Q: What is the starting design, and how does it sit on its target?

A: It is a nanobody against a SEA domain-containing protein from Diploscapter pachys, possibly just one domain of it. Every structure and binding outcome here is computed, not measured.

Target: MGVPIFAALTLTYIYHATLNLPDLPYSHDLRRAGSEEFRKTARSLSTAIYDLIGDLPGEHRIAVNEFRYHQVLGTLVYLDIYAEKHNHEVHQRLHEAVENGKIGNFTLSNEGFVFRVVRGSFHLILLSKHEVYRDFC

Starting nanobody: QVQLVESGGGLVQSGDSLRLSCTASGRDFSNMVMGWYRQAPGKRRELVADILLSGRGVYADSVKGRFTISRDNTKDTVYLQMNSLKPEDTAVYYCNANDLFYAENYWGKGTQVTVSS

Backbone model:
């Protein structure tokens, strides 16, 4: 018997990231967080990010918040990485992926990369093993 | 909330130059893709130039080689240098900011550029 300790562990760091995915076609369904296209795309991206940073110490969870369109940049994605412990390698690995021009099966561009670290306590809705949704209420 | 204040518009003759400025306030300018758009009477608003976070400019075909976009992150200001102006450049020019951190888009009130023949 085991009790999941996720609810007893408050993830105390957020890495806010904006990534530019110029080859990902933008659509009305991708804009809508409840759509099948959003969910499939968000899951694929979350898996790719977890493959990049998931071996770092502590718990990590990824929330893809939304996709937006920019006339020049194309598709932008706004996402959070929630972490139990702060690790500078999260930024370093994301930056390297941006410089290499890909993460998983997604093309990345360095023209729309934004990254920031925030500390606090956060309520999360678990969507999958590595994917979460933030409850803002 | 971001406020954008444009300046530099006016009436000029064909072949003249103008420099537009747009100053942003309220949020971190370094996270913004800045741009200039224009709208002539009876036409859709169209991209003139964007300047990306890297400082790289992207231009509409109709202005390449004549217009130059630049930014000064220490003054929170984007510029549009418009050389060899033509009557077809006559339009209201709008400053645009896409804040890539907050996923928000802002527009200035616009400045008129009129190029007489």

Numbering is sequential along each chain, not by an antibody scheme. The binder's CDR2 meets target loop residues Val72, Leu73 and Glu111. CDR3 lies across the target's strands, with backbone hydrogen bonds to Thr18 and Arg68. Each variant is compared with the reference, the best design so far.

Q: What does F101Q do?

A: Phe101, in CDR3, rests against the target's His16, Val114 and Arg116. The variant ranks better and becomes the reference. Gln101 keeps only the Val114 contact, so the ring seems dispensable, and a polar side chain may sit more comfortably here.

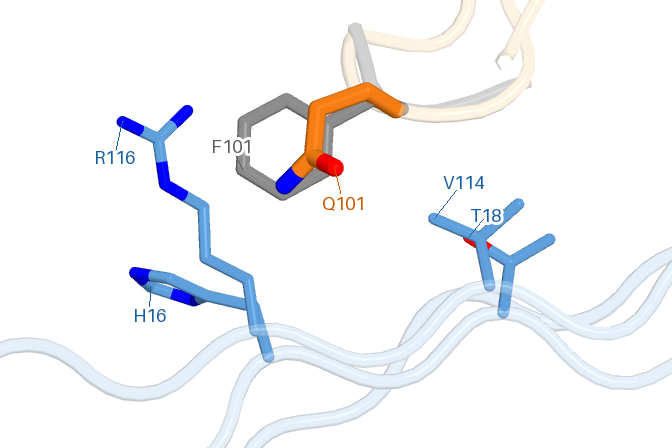
F101Q near target His16, Val114 and Arg116, with the old side chain gray, the new one orange and target residues blue. These views use one predicted model apiece and draw its polar contacts as dashes; the text counts only contacts that most of the models share.

Q: And D99T/L100M?

A: In CDR3, Asp99 grazes target Tyr78, while Leu100 packs against target Gly112 and hydrogen-bonds through its backbone to Thr18. The pair is expected to hurt badly. No reliable pose emerges, and either substitution could be responsible.

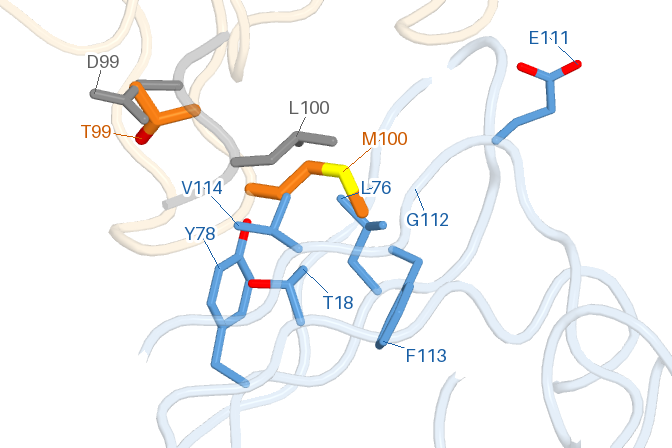
D99T/L100M laid onto the reference pose, near target Thr18, Tyr78 and Gly112.

Q: How does L52R/L53I fare?

A: In CDR2, Leu52 lies against target Leu73 and Glu111, and Leu53 skims Glu111, Phe113 and Val114. This variant ranks far worse, with no dependable placement. Arginine may suit the greasy Leu73 poorly, though isoleucine's branching could also disturb the loop.

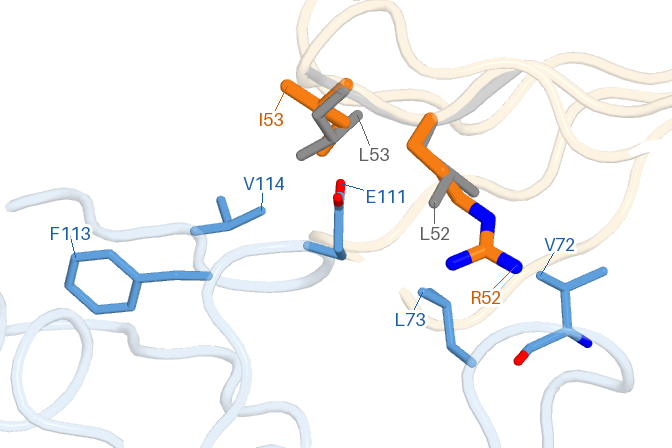
L52R/L53I laid onto the reference pose, near target Leu73, Glu111 and Phe113.

Q: What about Q101E?

A: Gln101 touches target Val114. The substitution is expected to hurt. The binder adopts a different pose, in which Glu101 makes a backbone hydrogen bond to target His86. Glutamate is nearly glutamine's shape, so its negative charge is the likely cause.

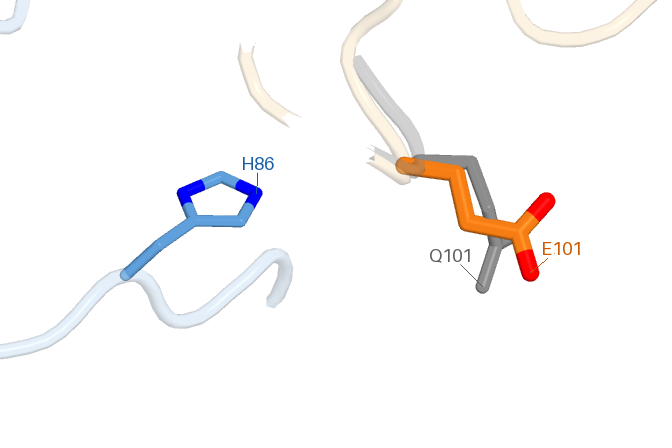
Q101E with the old binder laid onto the new pose, beside target His86.

Q: What happens with L53E/Y102F?

A: Leu53 brushes target Glu111, Phe113 and Val114, and CDR3's Tyr102 hydrogen-bonds to target Arg116. The variant ranks worse, and its pose is uncertain. Glutamate could repel Glu111, and phenylalanine lacks tyrosine's hydrogen-bonding hydroxyl, so both are plausible causes.

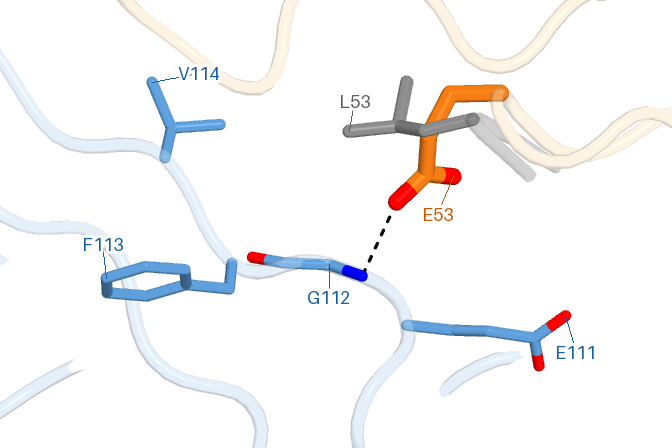
L53E near target Glu111, Phe113 and Val114.

Q: And L100Q?

A: Leu100 has its contact with target Gly112 and its backbone bond to Thr18. With glutamine, the design ranks far worse. The prediction settles on no clear pose, perhaps because a polar amide replaces nonpolar packing.

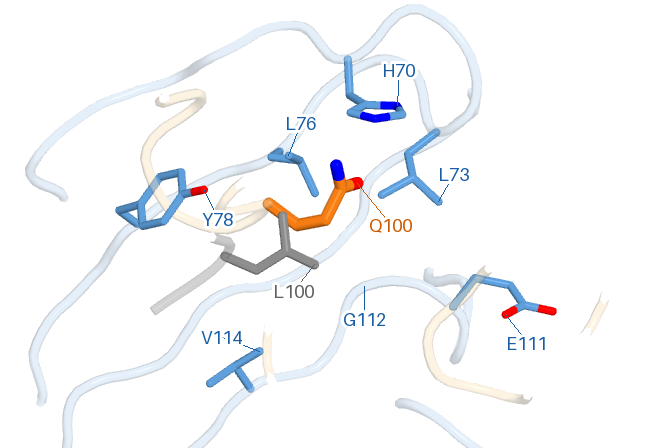
L100Q laid onto the reference pose, near target Leu73, Tyr78 and Gly112.

Q: What does L100T do?

A: It replaces the same leucine, beside target Gly112 and Thr18, and is expected to hurt severely. Again there is no trustworthy pose. Glutamine, threonine and methionine (the last alongside D99T) all retain the backbone's bonding groups, which suggests that leucine's particular shape and nonpolar bulk matter.

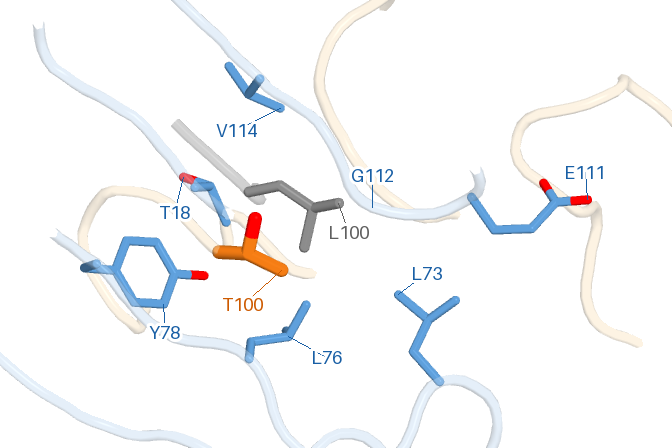
L100T laid onto the reference pose, near target Thr18, Leu76 and Gly112.

Q: How about A103F?

A: Ala103, in CDR3, touches target Tyr78 and makes a backbone hydrogen bond to Arg68. Phenylalanine is expected to help, and this variant becomes the reference. It keeps that bond and packs against target Thr18, Glu66, Arg68, Leu76, Val77 and Tyr78, while the binder's Leu100 gains packing on Thr18. The ring probably covers strand surface that alanine's methyl cannot reach.

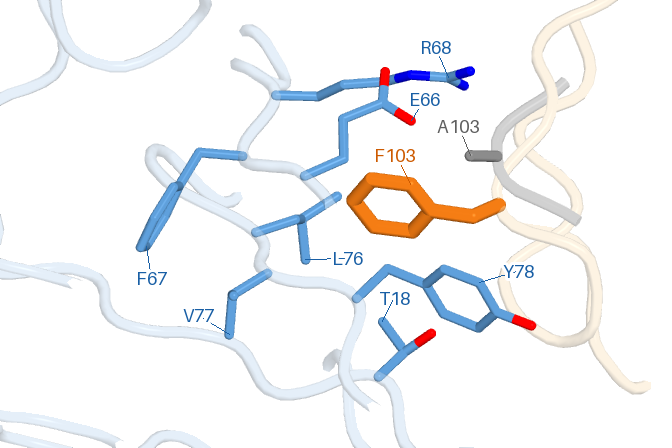
A103F among target Thr18, Glu66, Arg68, Leu76 and Tyr78.

Q: What comes of L53V/N98Q?

A: Leu53 lightly touches target Glu111, Phe113 and Val114, and Asn98 in CDR3 leans on target His70. The variant ranks far worse and has no convincing pose. Both changes are chemically mild, and the contacts do not explain the drop.

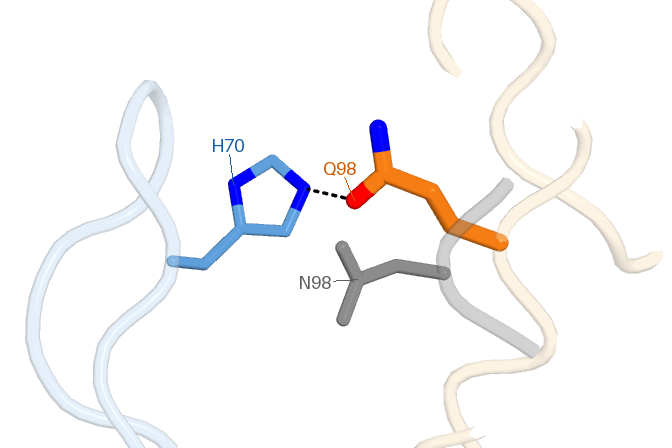
N98Q beside target His70.

Q: And N98Y/F103R?

A: Asn98 meets target His70, and Phe103 covers the patch around target Arg68, Leu76 and Tyr78. Together the substitutions are expected to hurt. Tyr98 packs against target His70 and Leu76 and hydrogen-bonds to Tyr78. Arg103 forms a salt bridge with target Glu66 and retains Arg68 and Tyr78, but loses Thr18, Leu76 and Val77. The binder's Leu100 trades packing on Thr18 for Leu76. The new polar bonds may not repay the lost ring, though neither substitution is isolated.

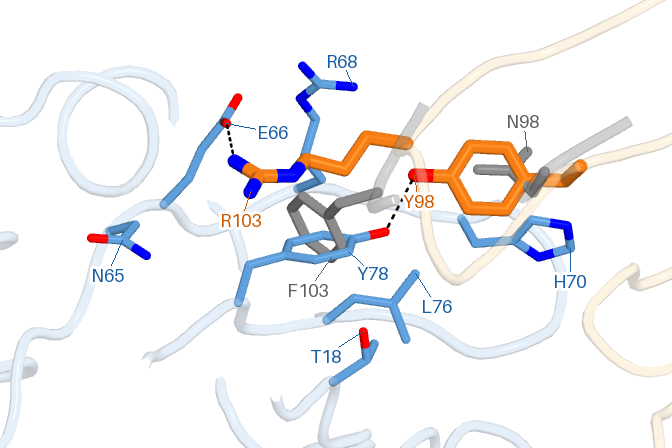
N98Y/F103R near target Glu66, Arg68, His70 and Tyr78.

Q: What does S54R/Q101A do?

A: Ser54, in CDR2, hydrogen-bonds to target Glu111, and Gln101 now rests on target Val114 and Arg116. The variant ranks better and is carried forward as the reference. Arg54 forms a salt bridge with Glu99 on a target helix, packs against Asn110 and Glu111, and makes a backbone bond to Glu111. Ala101 makes only glancing contacts.

Nearby, the binder's Leu53 gains a backbone bond to target Glu111 and packing on Glu111 and Gly112. The binder loses Arg56's salt bridge to Glu111, Asn98's packing on His70 and Leu100's on Thr18. A long positive side chain plausibly suits this acidic patch, but the credit belongs to the pair.

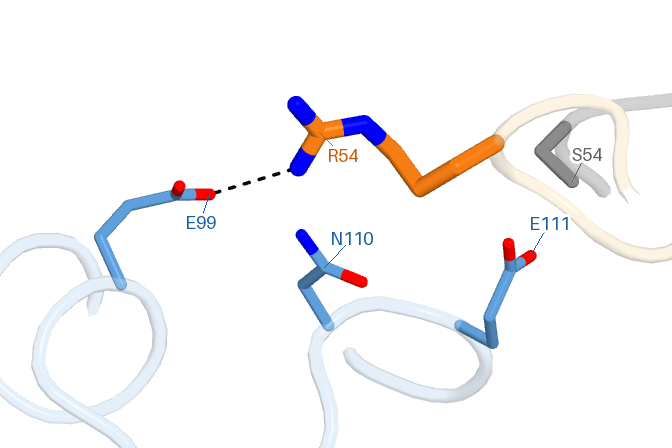
S54R near target Glu99, Asn110 and Glu111.

Q: What about L52F/Y102S?

A: Leu52 packs against target Val72, Leu73 and Glu111, while Tyr102 both lies on and hydrogen-bonds to target Arg116. This pair ranks far worse. Phe52 touches target His70 in place of Glu111, and Ser102 merely grazes Tyr78. The binder's Arg56 regains its salt bridge, but Leu53 loses its hold on Glu111 and Gly112. A displaced CDR2 and the missing Arg116 contact could both contribute.

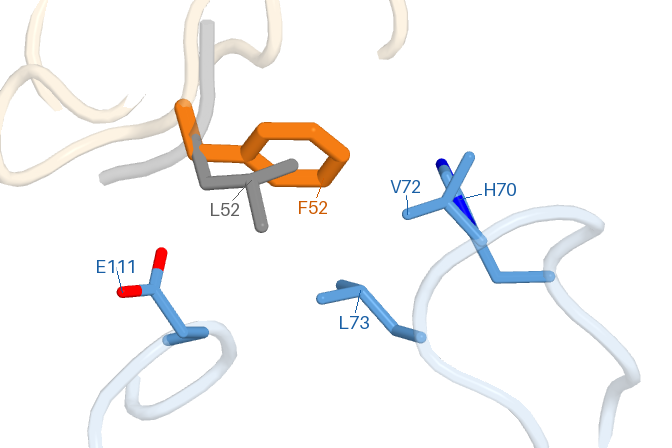
L52F near target His70, Val72, Leu73 and Glu111.

Q: And D50E?

A: Asp50, in CDR2, has only a faint contact with target Val72. Lengthening it is expected to hurt badly. Glu50 skims target His70, Gln71 and Val72, and CDR3 rearranges. Leu100 loses a backbone bond to target Tyr78, while Phe103 exchanges Tyr69 and His70 for Thr18 and a backbone bond to Arg68. The charge is unchanged, so the extra length may be nudging the binder out of position.

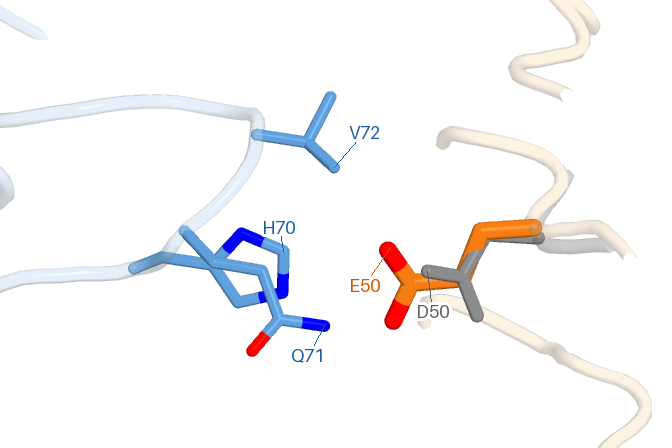
D50E near target His70, Gln71 and Val72.

Q: How does N31T/N98R fare?

A: Asn31, in CDR1, sits against target Val114, and Asn98 now just brushes target His70. The variant ranks far worse. Thr31 keeps Val114 and Arg98 packs against His70, but the binder's Leu53 again loses Glu111 and Gly112 as Arg56 recovers its salt bridge. Every larger residue tried at 98 belongs to a variant that ranks worse, which hints at limited room, although each comes with another substitution.

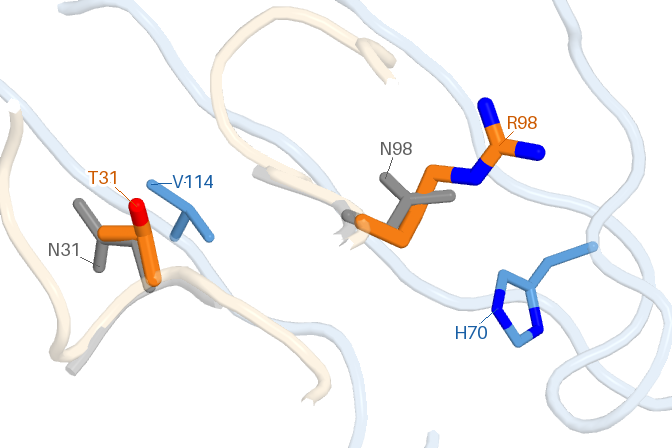
N31T/N98R near target His70 and Val114.

Q: What does V58A do?

A: Val58, in CDR2, is in marginal contact with target Val72. The substitution is expected to hurt. Ala58 has no consistent target contact, although the binder's Asn98 gains a hydrogen bond to target His70. Valine may supply a little nonpolar cover or support CDR2.

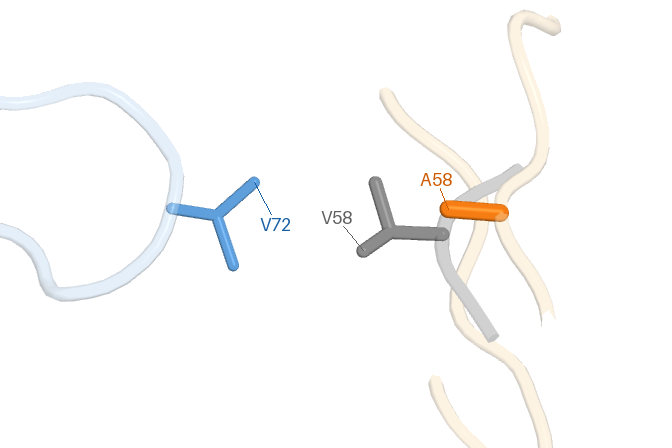
V58A beside target Val72.

Q: Which design is best overall?

A: The one carrying S54R/F101A/A103F relative to the start. It ranks far better than the starting design, and its interface is predicted with confidence.

Its sequence is: QVQLVESGGGLVQSGDSLRLSCTASGRDFSNMVMGWYRQAPGKRRELVADILLRGRGVYADSVKGRFTISRDNTKDTVYLQMNSLKPEDTAVYYCNANDLAYFENYWGKGTQVTVSS

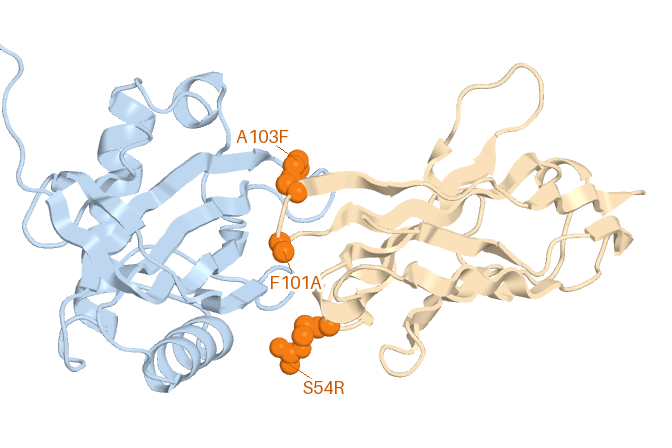
The final complex, with the target pale blue, the binder pale orange and side chains that differ from the start as orange spheres.

Q: What does this target want from a binder?

A: In CDR3, the predictions favor Leu100, packed against target Leu73 and Gly112 with backbone bonds to Thr18 and Tyr78, and a large aromatic at 103 over target Arg68, Tyr69, His70, Leu76 and Tyr78. They favor a neutral residue smaller than phenylalanine at 101, beside a Tyr102 that reaches target Arg116.

In CDR2, they favor Leu52 against target Val72 and Leu73, Leu53 against Glu111 and Gly112, and a long positive side chain at 54 reaching Glu99. CDR1's Asn31 adds a contact with target Val114. The evidence for 31, 52, 53, 54 and 102 comes only from paired substitutions.

The predictions disfavor polar replacements for Leu100, a negative charge at 101, lengthening Asp50, trimming Val58 and, less certainly, extra bulk at 98.